Designing a minibinder for a DUF4160 protein

How can a small helical protein grip a surface where greasy side chains lie among charged ones? Covering a hydrophobic group usually pays, while taking water away from a polar group costs energy unless it finds a new partner. This site on a DUF4160 domain-containing protein from Sphingomonadaceae presents both kinds, spread over a strand, a helix and the loop between them.

Target sequence: MPTIWREANLRIMIYTDDHAPPHVHVFGNGETKIALTGQNGQAEVVRIVGADLRESRRALEIVREKRDYLIEKWNDIHG

Starting binder, 75 residues: MSEAERRRYRNARGKLMVLLVTMDGLPMSRADAREVAEMERAVDDMFKRGFSDGEDVEALVRRVRRILRRARAAA

Computed backbone of the complex, before any changes:
């Protein structure tokens, strides 16, 4: 799986067999799944598995900051 | 505790964590903010233990959902 973005111990990934709506998977100690097209144009967490709150909050901060880039990469893969 | 029960527990804990992250930055009453802080401490303790010690995590999920609805209505 190609990493779309890497920051500290977090890796952001988009799988080729993922389906709409656009989302990313953020891996650190666990996984945080984040929808890119949430309410008011904000990314929103949709699932946390094995990550603690600190990791998931950091994941959401990064994804929100990079949202436009990540949507572009989603469309590159799935669009 | 059975494997199915452990899986159900982890899934419920995950739901609670998603709700808590979703509420970040939303305006809420002082009473609701105290309850959210208590829930965050409870989640951190559950995560360190790795399983429920008889806690009804689904009841906690329901409580936090009510707080989220109030916070969204006020926003």
């Amino acid at each position: 799986m190609p990493t779309i973005w890497r920051e500290a111990n977090l890796r952001i990934m988009i799988y080729t067999d993922d389906h709409a709506p656009p989302h990313v998977h953020v891996f650190g100690n666990g996984e945080t799944k984040i929808a890119l097209t949430g309410q008011n144009g904000q990314a929103e967490v949709v699932r946390i598995v094995g990550a603690d709150l600190r990791e998931s909050r950091r994941a959401l901060e990064i994804v929100r900051e990079k949202r436009d880039y990540l949507i572009e990469k989603w469309n590159d893969i799935h669009g | 505790m059975s494997e199915a029960e452990r899986r159900r527990y982890r899934n419920a804990r995950g739901k609670l964590m998603v709700l808590l992250v979703t509420m970040d930055g939303l305006p809420m009453s002082r009473a609701d903010a105290r309850e959210v802080a208590e829930m965050e401490r409870a989640v951190d303790d559950m995560f360190k233990r790795g399983f429920s010690d008889g806690e009804d995590v689904e009841a906690l999920v329901r409580r936090v959902r009510r707080i989220l609805r109030r916070a969204r209505a006020a926003a």

Every structure and binding effect described here is computed, not measured.

At the start, the binder's first helix lays M17, V18, L20 and V21 across a patch that includes the target's V45, I48 and L53. Its second helix adds E40, V43 and F47, and both E40 and its loop residue D24 form salt bridges with target R57. Each variant is made from the best design so far, called the reference, and compared with it.

1. Does a variant with G to Y at position 14 and D to M at position 44 bind better or worse than the reference? Prediction: far worse. Binder G14, in the first helix, only grazes target I48, and binder D44, in the second, only grazes target L53. The variant cannot be placed reliably on the target. A tyrosine ring may not fit where glycine sat, but either change could be responsible.

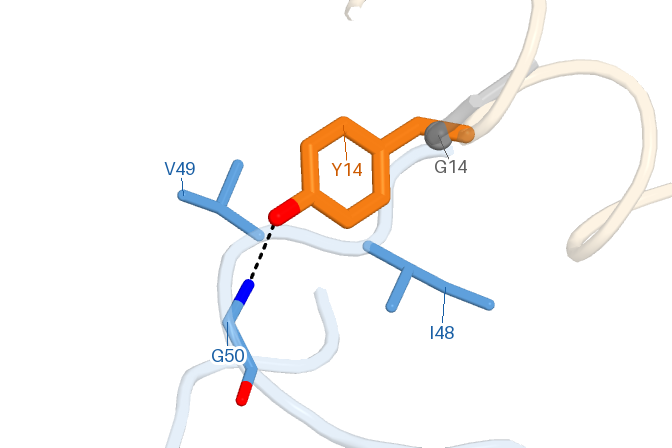
G to Y at position 14 near target I48, V49 and G50, with the old residue gray, the new one orange and the target's residues blue. In every panel, a dashed line is a polar contact in that particular model; a bond that most other predictions lack is treated as absent in the text.

2. Would T to N at position 22 raise or lower binding? Prediction: raise it greatly. This first-helix threonine has no lasting contact, whereas asparagine rests against target E44 and V45 and hydrogen-bonds to the V45 backbone. Its amide probably reaches a strand edge that threonine cannot. Binder V21 also gains target S56 and L60, and binder R72 pairs with target E44, although binder D24 loses its salt bridge. This variant becomes the reference.

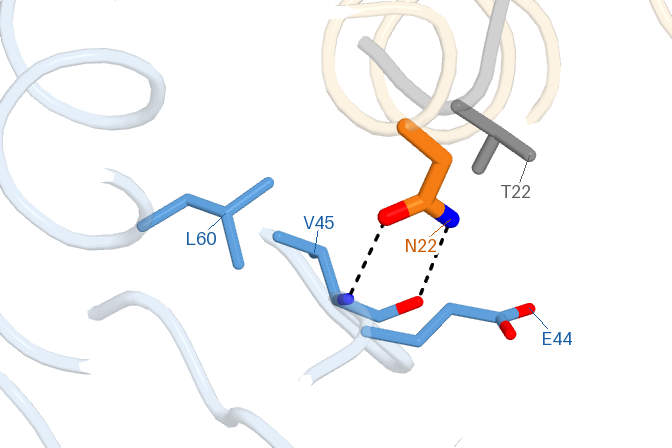
T to N at position 22, with target E44, V45 and L60.

3. Say we put in N to Y at position 22 and V to M at position 43: gain, loss or no real change? Prediction: a large loss. No trustworthy bound arrangement emerges. Tyrosine removes the amide that bonds to target V45, while methionine lengthens a second-helix side chain already touching target L53. Either could spoil the fit.

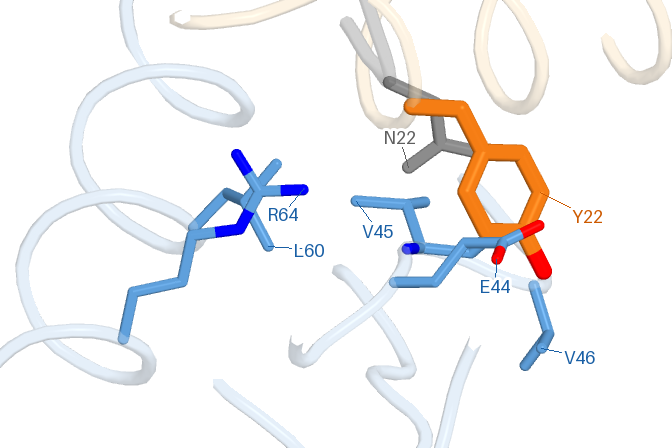
N to Y at position 22, overlaid on the earlier pose, with target E44, V45, V46, L60 and R64.

4. Is binding better or worse with V to L at position 18 and F to W at position 47? Prediction: much worse. Binder V18 spans the target strand from V45 to I48, and leucine loses R47 from that stretch. Tryptophan keeps phenylalanine's loop contacts, but binder M17 and V43 both leave target L53. Added bulk at one or both positions may hold the surfaces apart.

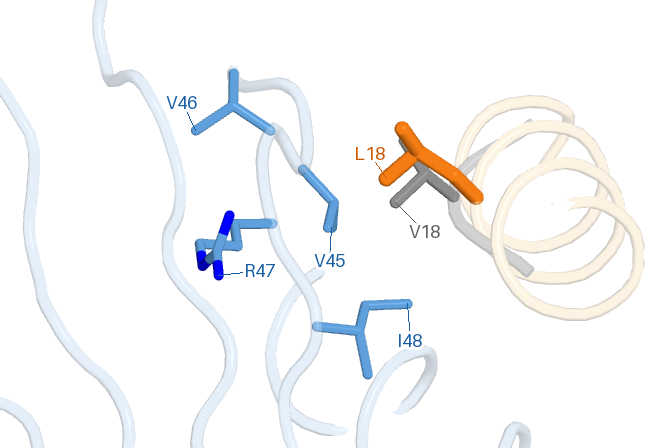
V to L at position 18, beside target V45 through I48.

5. Should F to L at position 47 raise or lower binding? Prediction: raise it, most likely. From the second helix, phenylalanine covers target G50, A51 and D52, while leucine meets only D52. The smaller footprint does not itself explain the gain, though a compact side chain may sit more easily beside this loop. Leucine is carried forward.

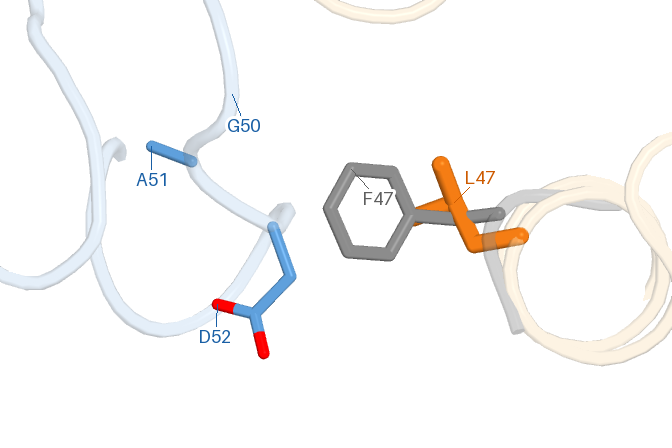
F to L at position 47, with target G50, A51 and D52.

6. Suppose we make V to A at position 18 and R to K at position 72: gain, loss or neither? Prediction: a heavy loss. Alanine keeps target V45 but no longer reaches R47 or I48. In the third helix, lysine gives up arginine's salt bridge with target E44 and hydrogen bond to target Q39. Both changes remove contacts, so the blame cannot be assigned.

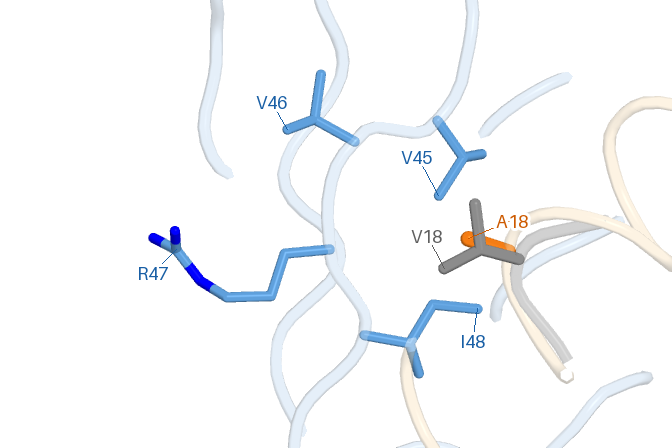
V to A at position 18, facing target V45 through I48.

7. With M to K at position 17, does the variant bind better or worse than the reference? Prediction: worse, by a wide margin. Methionine lies against target I48, D52 and L53. Lysine keeps I48 and L53, loses D52 and hydrogen-bonds to the backbone of target A51, while binder V18 picks up target V46. These additions apparently cannot repay the cost of placing a charge beside hydrophobic side chains.

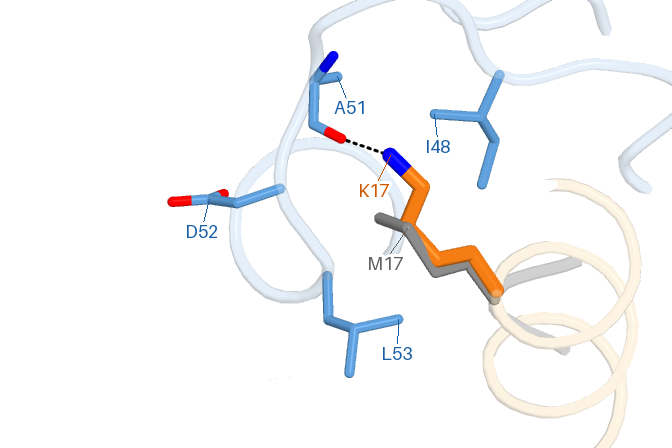
M to K at position 17, with target I48, A51, D52 and L53.

8. Relative to the reference, would L to M at position 47 raise or lower binding? Prediction: lower it. Leucine sits against target D52, whereas methionine merely brushes target G50 and A51. The flexible chain probably finds no settled resting place on the loop.

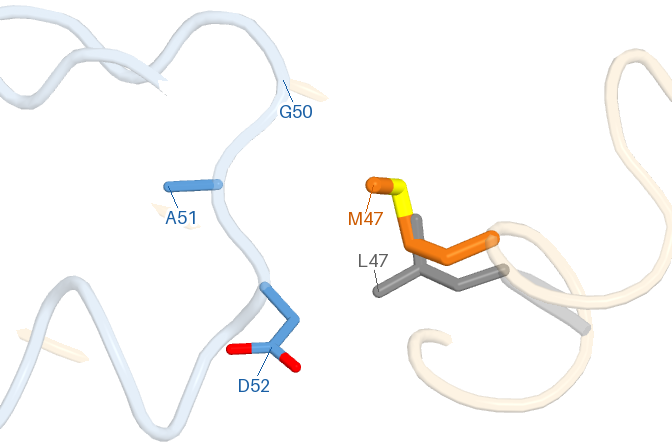
L to M at position 47, near target G50, A51 and D52.

9. Say we engineer V to Y at position 18: gain, loss or no real change? Prediction: a large loss. Tyrosine retains target V45 and I48 and trades R47 for V46, but binder L20 comes away from target L53. The ring may be too big to let the first helix lie close.

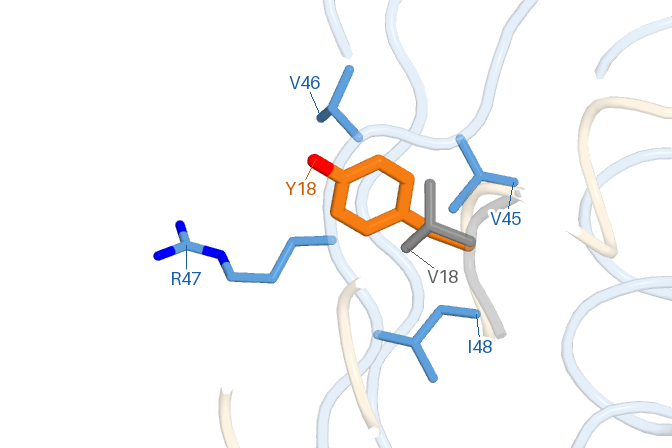
V to Y at position 18, against target V45 through I48.

10. Does L to A at position 19 give better or worse binding? Prediction: better. Neither side chain at this first-helix position touches the target consistently, although neighboring binder V18 gains target V46. The effect looks indirect, perhaps a small adjustment in how the helix sits. Alanine joins the reference.

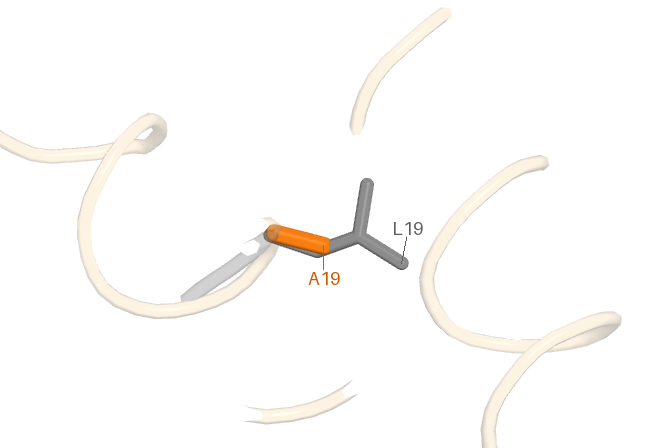
L to A at position 19, with no target residue close enough to draw.

11. Would V to I at position 43 be expected to raise or lower binding? Prediction: lower it, most likely. Both side chains meet target L53, but elsewhere the backbone hydrogen bond between binder D24 and target R64 disappears. One extra carbon may be enough to shift the binder.

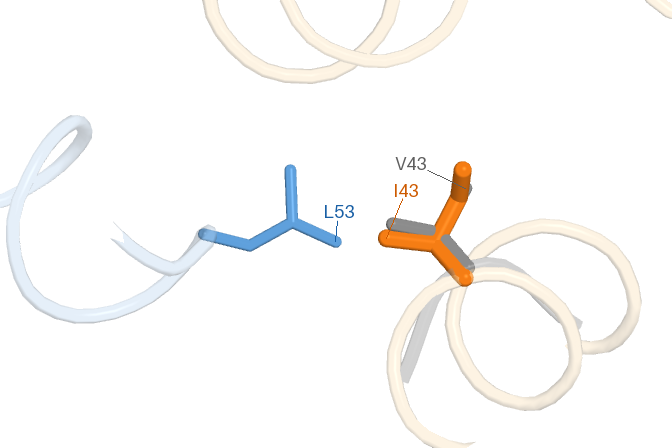
V to I at position 43, next to target L53.

12. What about V to D at position 21 with E to Y at position 40: gain, loss or neither? Prediction: a severe loss. In the reference, binder V21 nestles among target V45, S56, R57 and L60, and binder E40 touches target L53 and pairs with R57. The variant has no dependable placement. Burying a carboxylate and removing a salt bridge are both plausible causes.

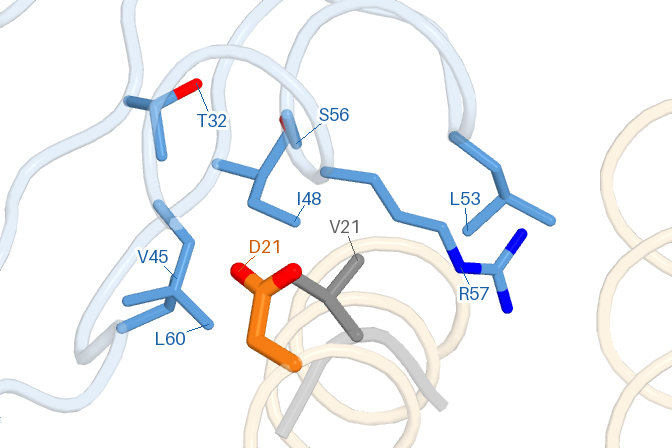
V to D at position 21, overlaid on the earlier pose, with target residues including V45, S56, R57 and L60.

13. Is the variant with M to Q at position 17 a better or worse binder? Prediction: far worse. Like lysine, glutamine keeps target I48 and L53, loses D52 and bonds to the A51 backbone. Because glutamine is neutral, the shared problem seems to be a polar tip in a greasy spot, whether charged or not.

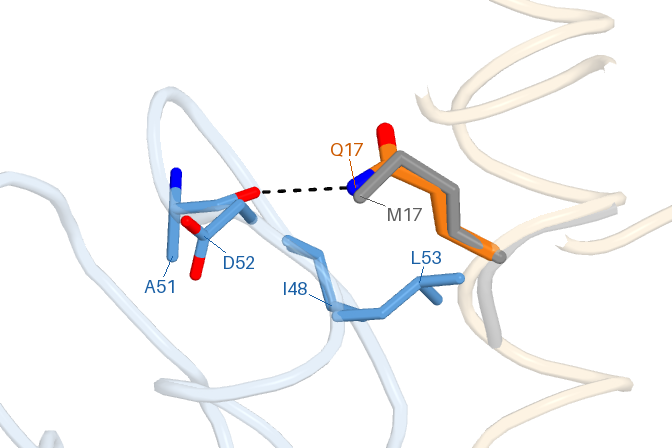
M to Q at position 17, with target I48, A51, D52 and L53.

14. Would N to Q at position 22 raise or lower binding? Prediction: lower it sharply. Glutamine still touches target E44 but loses both the packing and the backbone hydrogen bond at V45. Binder R72 leaves target Q39, and binder D24 swaps its bond to target R64 for a salt bridge with R57. The same amide, one carbon farther out, appears to miss its partner.

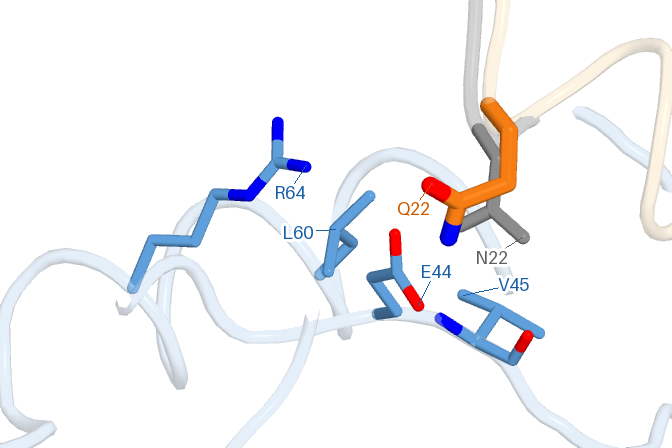
N to Q at position 22, with target E44, V45, L60 and R64.

15. Say we introduce G to P at position 54 and V to A at position 64: gain, loss or no real change? Prediction: a gain. Neither of these third-helix positions holds a target contact before or after. Binder D24 now lies near the like-charged target E61, which does not explain an improvement. Proline might stiffen the binder, but its effect cannot be separated from alanine's. Both changes are kept.

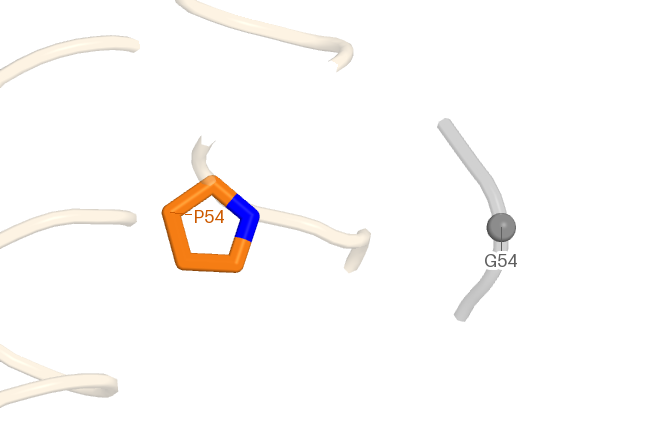
G to P at position 54, with the old binder overlaid on the new pose and no target residue near enough to show.

16. Does the variant with D to K at position 24 bind the target better or worse than the reference? Prediction: neither, it is about the same. Lysine in this binder loop replaces the like-charge encounter with packing against target E61, and the backbone hydrogen bond to target R64 persists. Water may screen the charges enough to make the swap unimportant. The reference keeps aspartate.

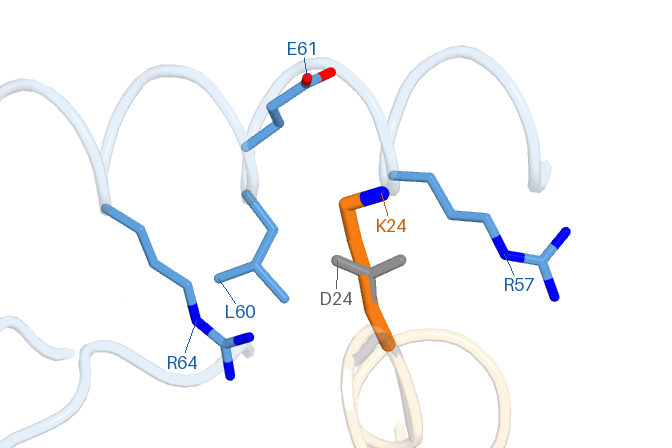
D to K at position 24, with target R57, L60, E61 and R64.

17. Would M to L at position 17 with V to I at position 18 raise or lower binding? Prediction: lower it. Leucine keeps target I48 and L53 but loses D52, and isoleucine preserves valine's strand contacts. Binder L20 and V43 both part from target L53. Since both changes stay hydrophobic, shape is the likely issue at one position or both.

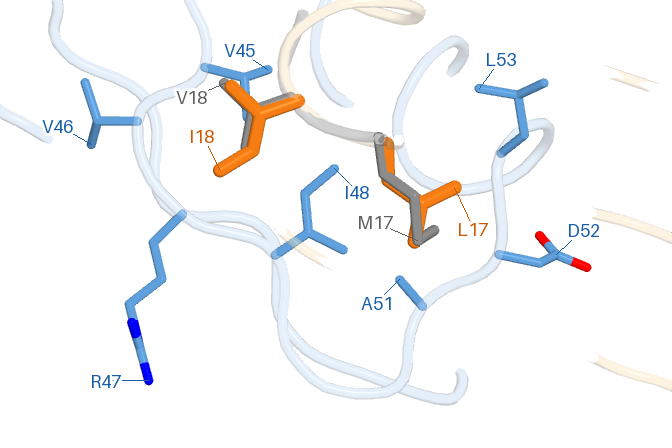
M to L at position 17 and V to I at position 18, with target V45 through I48 and A51 through L53.

The best design is variant 15, predicted to bind far better than the start, with a confidently modelled interface. It carries T to N at position 22, F to L at 47, L to A at 19, G to P at 54 and V to A at 64.

Final sequence: MSEAERRRYRNARGKLMVALVNMDGLPMSRADAREVAEMERAVDDMLKRGFSDPEDVEALVRRARRILRRARAAA

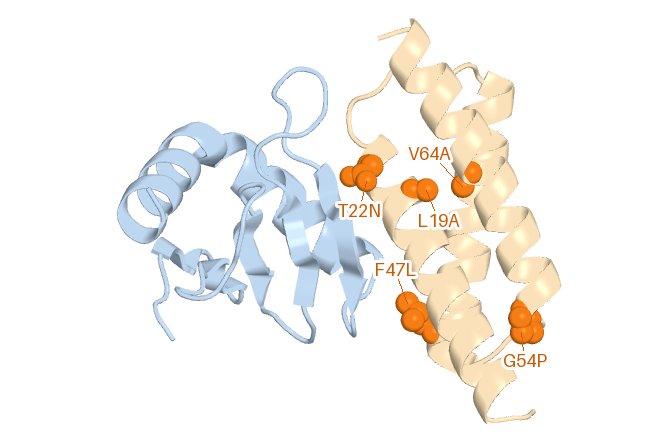
The final complex, with the target pale blue, the binder pale orange and the side chains that differ from the start as orange spheres.

What does this target want from a binder? The predictions favor a close-fitting first helix, with methionine at 17 against target I48 and L53, valine at 18 on the strand, and asparagine at 22 bonding to the backbone of target V45. On the second helix they favor valine at 43 over isoleucine, and leucine at 47 over phenylalanine or methionine. Binder L20 and V21 add hydrophobic packing, and binder E40 and R72 pair with target R57 and E44 respectively, though none of these is changed alone. Away from the contact surface, alanine at 19 is favored, as is proline at 54 together with alanine at 64.

The predictions argue against polar tips at binder position 17, extra bulk at 18 or 43, and a longer side chain at 22. In these models a new hydrogen bond is no guarantee of a gain: it seems to pay at the strand edge, but not where it replaces a hydrophobic side chain that already fits.